The target was streptothricin hydrolase.

Target sequence: MTKALLVIDLQNDYFPGGKFPLWNTDAMLENIERAIAKANAQGVPVIHIQHIAKGGLAPFFNEGTPGADIHPSILATAPKAPVVVKEFADSFEKTNLEKTLTKLGVTDLLVCGMMTQNCVTHTAISKAAEKYNVTILPDCCTTVSEILHLIALHALSTRVKLVPSSEAL

Starting binder sequence: KKRRREKRRRREELEKKLRELLEAMIEIAIFGWANAESMSEYQIEFQKEIFKEAERYFEEVAKEAKEIEKKR

Predicted starting complex, target first:
């Protein structure tokens, strides 16, 4: 069994001072940093997913802006991890994620990041993800509000495994 | 007096929750619209499910808020 940790959309626009700040980002960031440290200690490869909006008209993550950059603390925890750039919510859609996972021999995907109901979900339930054993780390995810986060997790619970990062890693 | 303050506090809490659920439904709808061309049928059904779940929670909270008003 070969695991990989997907860290989805940990980018500056979602943090305080960005264009679309989310709920609970300080606690979520601490949890993700801890999860990445555990992954590194166990030889579990980390993959960063970076969302880039092209054309300049999106409300956030616009190409070439500081808001689209991956949070510097997250980069520092896994500086050699590959970065997969995406334009759609589903991280597999028109990206090299599938090729990256195949090259690493991955069978088990641990998924975390932002937003719980959006990019995290649509990656985890992608048709391309069906060949993997997918687990979402709920303590390492967030979105615009606690209520939406919990609604999304409840709906996800019948579709994929939900395991706290301390147990999954 | 304490009872009246606690009833008002509970009502305000329920009203805040109703607002948050409406905001959640708006966010689900906006991102569902923005992502529509790239989503599979399974991904679309998930979006519909979480919208319905938010609506169901809204109705439950609204029912509880009505019970508080009946006791006026």
């Amino acid at each position: 069994m070969t695991k990989a940790l997907l860290v989805i959309d940990l980018q500056n626009d979602y943090f305080p001072g960005g264009k679309f700040p989310l709920w609970n980002t300080d606690a979520m960031l601490e949890n993700i940093e801890r999860a990445i440290a555990k992954a590194n200690a166990q030889g579990v490869p980390v993959i960063h997913i970076q969302h880039i909006a092209k054309g300049g008209l999106a409300p956030f993550f616009n190409e070439g802006t500081p808001g689209a950059d991956i949070h510097p603390s997250i980069l520092a925890t896994a500086p050699k991890a590959p970065v997969v750039v995406k334009e759609f919510a589903d991280s597999f859609e028109k990206t090299n994620l599938e090729k990256t996972l195949t090259k690493l021999g991955v069978t088990d995907l641990l998924v975390c990041g932002m937003m719980t109901q959006n990019c995290v979900t649509h990656t985890a339930i992608s048709k391309a993800a069906e060949k993997y054993n997918v687990t979402i780390l709920p303590d390492c995810c967030t979105t615009v509000s606690e209520i939406l986060h919990l609604i999304a997790l409840h709906a996800l619970s019948t579709r994929v495994k939900l395991v706290p990062s301390s147990e999954a890693l | 007096k304490k009872r009246r303050r606690e009833k008002r506090r509970r009502r305000e809490e329920l009203e805040k929750k109703l607002r948050e659920l409406l905001e959640a439904m708006i966010e689900i709808a906006i991102f569902g619209w923005a992502n529509a061309e790239s989503m599979s049928e399974y991904q679309i059904e998930f979006q519909k499910e979480i919208f319905k779940e938010a609506e169901r929670y809204f109705e439950e909270v609204a029912k509880e808020a009505k019970e508080i008003e009946k006791k006026r």

No binding was measured; every structure and effect described here was predicted by computation.

## Candidate 1: F46->I

In the predictions, the F46->I mutant looked like a step backward from the starting design. Binder F46, in the second helix, lay against target T121, I125, A155, L156 and R159. Isoleucine reached the same residues, so the contacts alone did not explain the loss. Its smaller, beta-branched side chain may have fitted this largely nonpolar patch less well. F46 was retained.

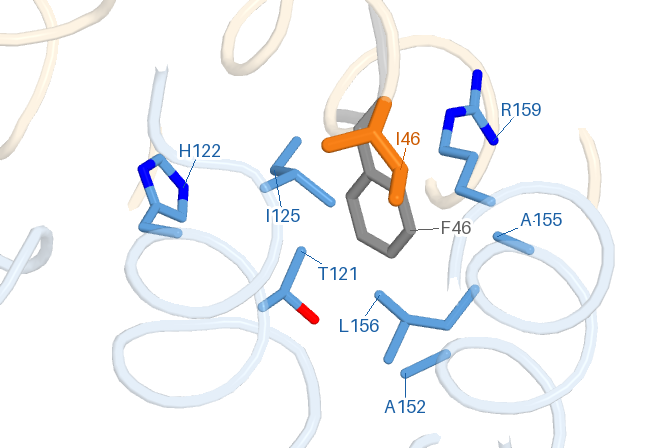
Binder F46->I near target T121, I125, A155, L156 and R159, with the old side chain gray, the new one orange and target residues blue. These views use one predicted model apiece and draw its polar contacts as dashes; a bond that most other predictions lack is treated as absent in the text.

## Candidate 2: K17->Q/K71->Q

The K17->Q/K71->Q variant gained predicted affinity. Binder position 17, in the first helix, only grazed target I147 before and after, while position 71, in the second, stayed clear of the interface. The contacts offered no explanation. Removing positive charge may have helped, but neither substitution was tested alone. Both were carried forward in the best design so far.

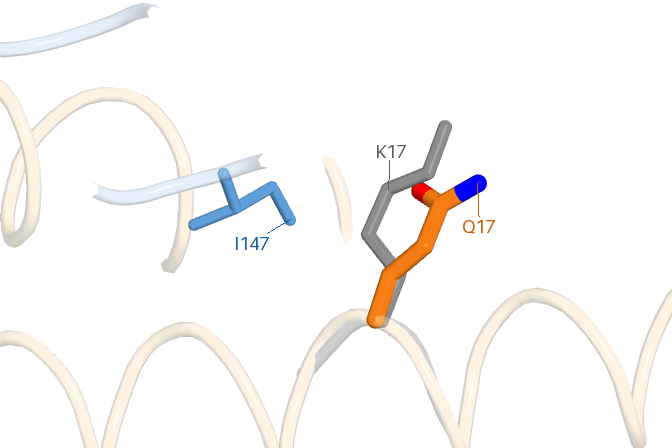
Binder K17->Q beside target I147.

## Candidate 3: A54->Y

The computed effect of A54->Y was strongly unfavorable for binding. Binder A54, in the second helix, had just brushed target I151. Tyrosine pressed against target Q117, L148 and I151 and hydrogen-bonded to the L148 backbone. However, the binder shifted, and its L21, E27 and I28 lost their respective contacts with target I147, V144 and L148. The large ring probably could not fit without displacing its neighbors, and alanine was kept.

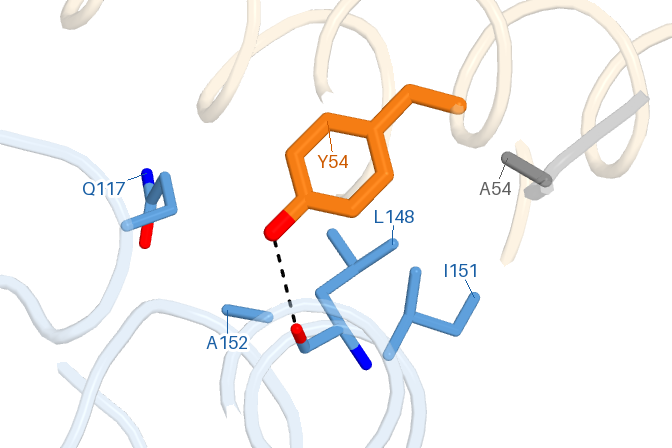
Binder A54->Y among target Q117, L148, I151 and A152.

## Candidate 4: I50->F

After I50->F, the modelled interface was plausibly less stable. Binder I50, in the second helix, rested on target Q117 and I151, and phenylalanine extended to L148 and A152 as well. Again the binder moved and its first helix changed partners. The added nonpolar contact apparently did not repay that disturbance, and the substitution was dropped.

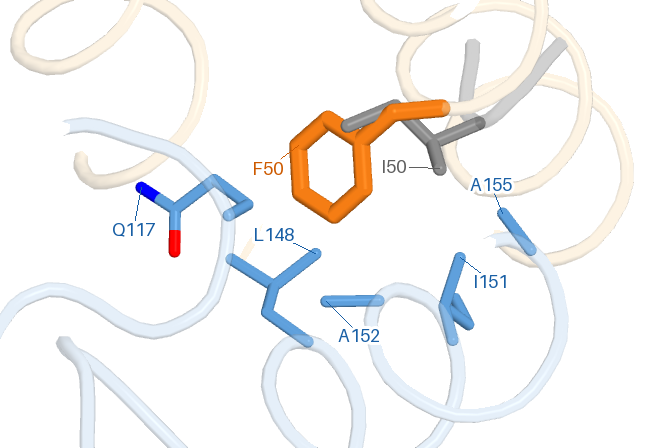
Binder I50->F near target Q117, L148, I151 and A152.

## Candidate 5: N35->T

N35->T made predicted binding weaker. Binder N35, late in the first helix, had formed a hydrogen bond with target N118, whereas threonine found no lasting partner. The shorter side chain probably could not reach the polar groups across the interface, and its beta branch is also less suited to a helix. Asparagine stayed.

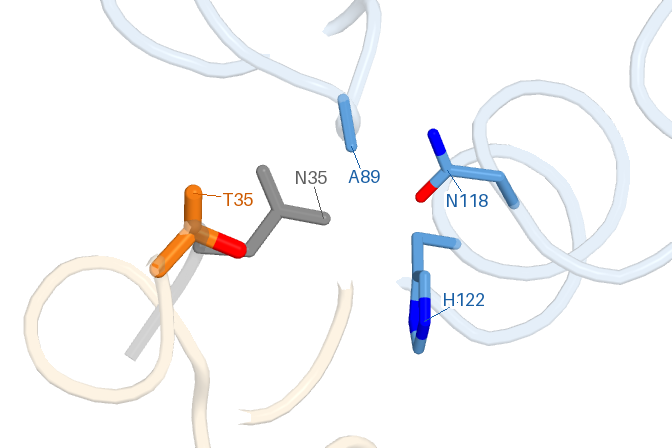
Binder N35->T with target A89, N118 and H122.

## Candidate 6: L21->W

With L21->W, the expected affinity for the target fell sharply. Binder L21, in the first helix, had made a nonpolar contact with target I147. The tryptophan variant could not be placed reliably on the target, so its contacts were unknown. An indole ring may simply have been too bulky here, and leucine was retained.

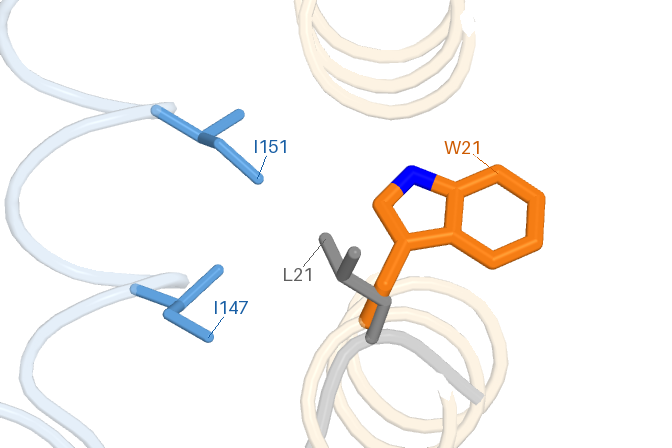
Binder L21->W with target I147 and I151.

## Candidate 7: N35->E

The N35->E mutant looked like a setback in the model. Glutamate exchanged the hydrogen bond to target N118 for one to the backbone of target A89, and also leaned on that residue. Reaching the target was evidently not enough. A neutral amide may have suited this site better than a negative charge, given the target's acidic D90 next to A89. N35 was again kept.

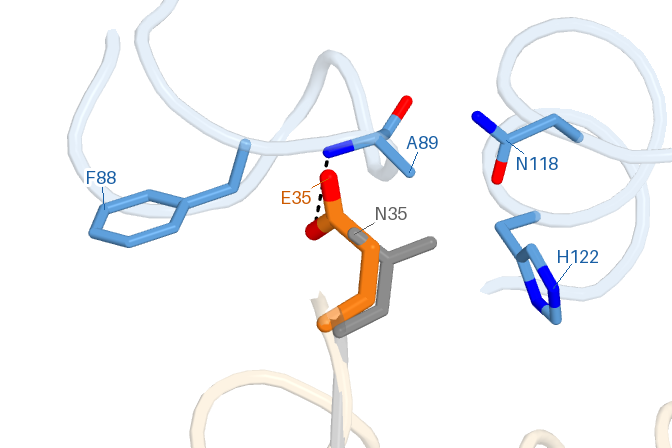
Binder N35->E near target F88, A89, N118 and H122.

## Candidate 8: A54->Q/Y57->S

The A54->Q/Y57->S variant suffered a large loss of predicted affinity. Both binder positions had faced target I151 from the second helix, A54 lightly and Y57 more fully. No dependable arrangement of the new complex emerged. Crowding at position 54, loss of the aromatic ring at 57, or both could have been responsible. Neither substitution was adopted.

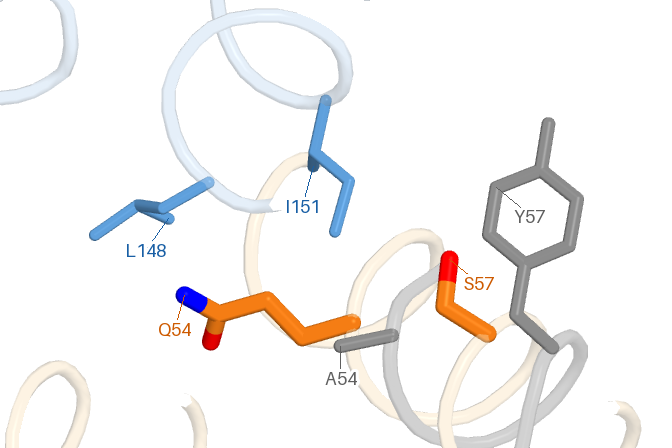
Binder A54->Q/Y57->S with target L148 and I151.

## Candidate 9: I50->T

I50->T was computed to be unfavorable for binding. Where isoleucine had sat against target Q117 and I151, the smaller, more polar threonine only skimmed I151 and A155. Binder Y42, F46 and Q47 also lost some packing, although Y42 gained a hydrogen bond to target R159. Together with the phenylalanine result, this suggested that position 50 needed a nonpolar side chain of intermediate size. Isoleucine remained.

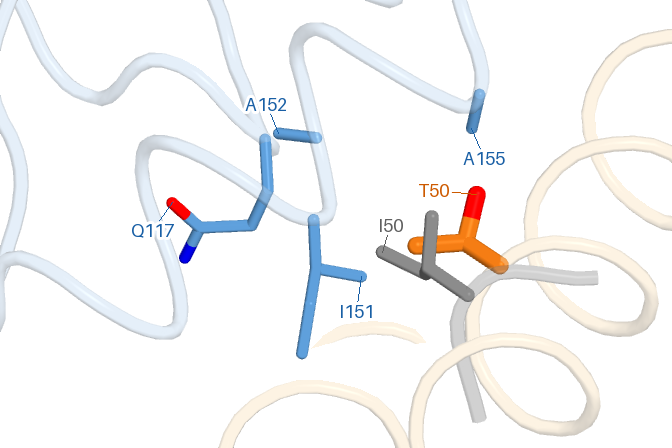
Binder I50->T near target Q117, I151, A152 and A155.

## Candidate 10: E27->L

The predicted interface after E27->L was plausibly more stable. Binder E27, in the first helix, had lain against target V144. Leucine kept that contact and added target F20, which binder F31 no longer touched, while binder E20 gained contact with target S145. A hydrocarbon side chain probably suited the valine and phenylalanine better than a carboxylate did. This candidate became the best design so far.

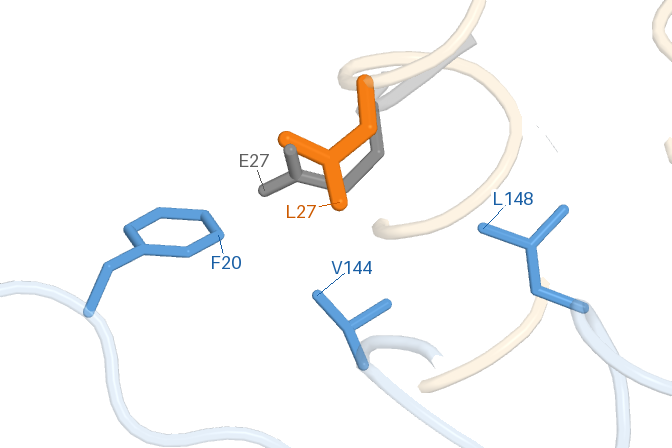
Binder E27->L near target F20, V144 and L148.

## Candidate 11: Y42->F/Q47->N

Y42->F/Q47->N made little difference to predicted binding. In the binder's second helix, Y42 had rested on target I125 and R159, whereas phenylalanine only brushed I125 and E130. At binder position 47, the shorter asparagine preserved the hydrogen bond to target H122 but not the packing. Elsewhere, binder F46 gained target Q117, and binder N35 lost its bond to target N118. These changes were either minor or offset one another, and the pair was not carried forward.

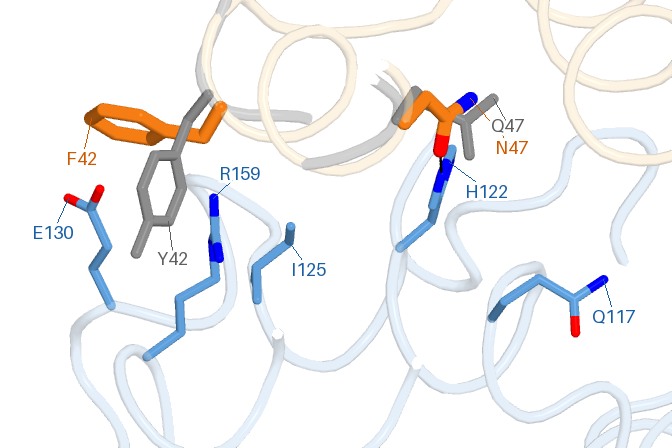
Binder Y42->F/Q47->N with target H122, I125, E130 and R159.

## Candidate 12: I28->F/E45->Q

With I28->F/E45->Q, modelled affinity fell steeply. Binder I28, in the first helix, had contacted target L148, but phenylalanine met Q117 instead. In the second helix, E45 had lightly touched target R159, and glutamine made no persistent contact. Binder Y42, Q43 and E49 also lost some packing. The ring's bulk or the removal of a negative charge near the arginine might have been responsible, but the two could not be separated. Both were discarded.

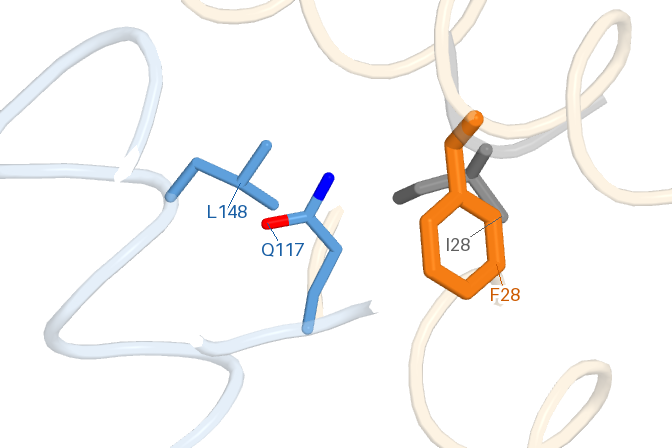
Binder I28->F with target Q117 and L148.

## Candidate 13: I28->L/F46->L

The I28->L/F46->L mutant looked about level with the best design so far in the predictions. Binder position 28 again moved from target L148 to Q117, so that switch alone was unlikely to explain the preceding loss. Leucine at binder position 46 kept target T121, I125, A155 and R159 but missed L156, while binder I50 moved onto target A152 and A155. The interface seemed able to repack around this conservative pair, but neither substitution was kept.

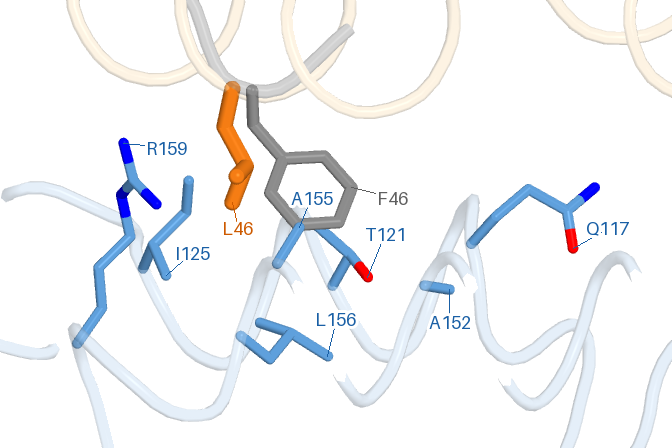
Binder F46->L among target T121, I125, A155, L156 and R159.

## Candidate 14: F31->S

The F31->S variant gained affinity in the model. Binder F31, in the first helix, had lain against target F60, M115 and N118. Serine gave up that packing and hydrogen-bonded to N118. Binder N35 in turn moved its hydrogen bond from target N118 to the A89 backbone, binder S38 gained target E93, and binder I28 lost target L148. A small hydroxyl side chain may have allowed a better polar fit against these target loops, outweighing the lost nonpolar contact. The substitution joined the best design so far.

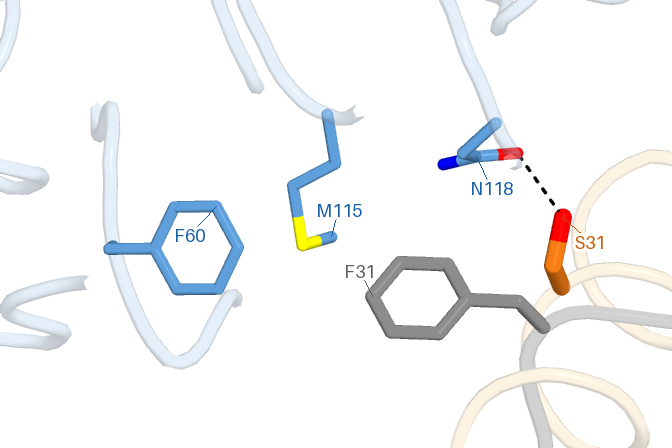
Binder F31->S near target F60, M115 and N118.

## Candidate 15: E23->W

The predicted effect of E23->W was roughly neutral for binding. Binder E23, in the first helix, touched target V144, and tryptophan reached target F20 as well. Binder L27 already contacted both, which may have left little for another nonpolar group to contribute. Glutamate was retained.

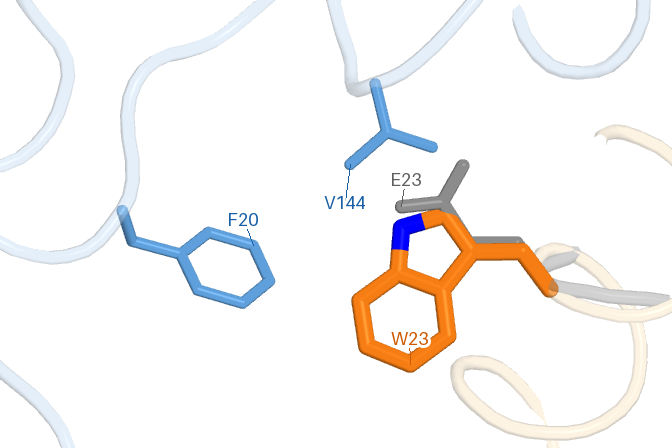
Binder E23->W beside target F20 and V144.

## Candidate 16: S40->A

After S40->A, the computed interface was plausibly less stable. Position 40 lay in the loop between the binder's helices, and neither side chain held a contact with the target. Nevertheless, binder S31 and N35 lost their hydrogen bonds to target N118 and A89, binder L27 traded target F20 for M115, and binder Y42 gained target S126 and K127. Serine often caps the start of a helix, so its removal may have altered how the helices were presented. S40 was kept.

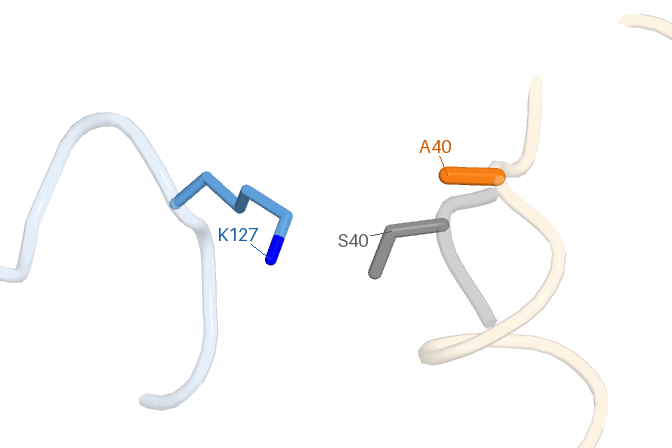
Binder S40->A with target K127.

## The final design and the target's preferences

The best design overall was candidate 14, which carried K17->Q/E27->L/F31->S/K71->Q and was predicted to bind far better than the starting design.

Final binder sequence: KKRRREKRRRREELEKQLRELLEAMILIAISGWANAESMSEYQIEFQKEIFKEAERYFEEVAKEAKEIEKQR

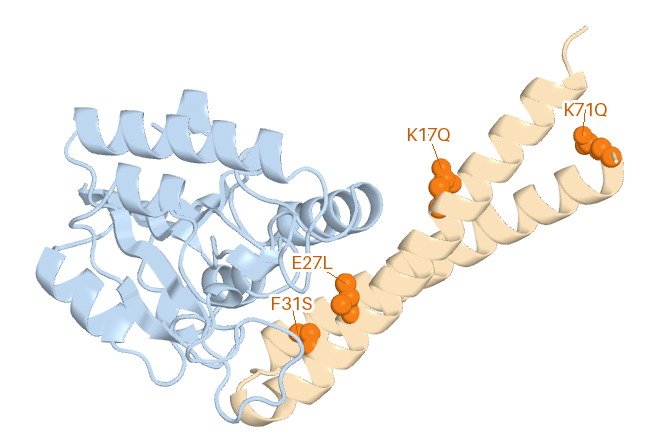
The final complex, with the target pale blue, the binder pale orange and the side chains that differ from the start as orange spheres.

Along the binder's first helix, the predictions favored moderately sized nonpolar side chains followed by neutral polar ones. L21, A24 and L27 covered target I147, L148, V144 and F20. Farther along, S31 and N35 supplied hydrogen bonds to target N118 and the A89 backbone. Serine was preferred to phenylalanine at 31, and asparagine to threonine or glutamate at 35.

On the second helix, the predictions favored F46 against the target patch around I125 and L156, although leucine was tolerated alongside I28->L. Facing target I151, they favored a medium-sized nonpolar I50 and a small A54, with Y57 alongside. Binder Q43 and Q47 hydrogen-bonded to target H122, Q43 also to D90, and binder E49 formed a salt bridge with target R159, though their individual contributions were not isolated. Serine in the binder's loop at 40 and the glutamine pair at 17 and 71 were also favored, despite little direct contact.

The predictions argued against large rings at binder positions 21, 50 and 54, isoleucine at 46, threonine at 50, and the pairs A54->Q/Y57->S and I28->F/E45->Q. They favored matching each side chain's size and polarity to its patch of the target over simply touching more of it.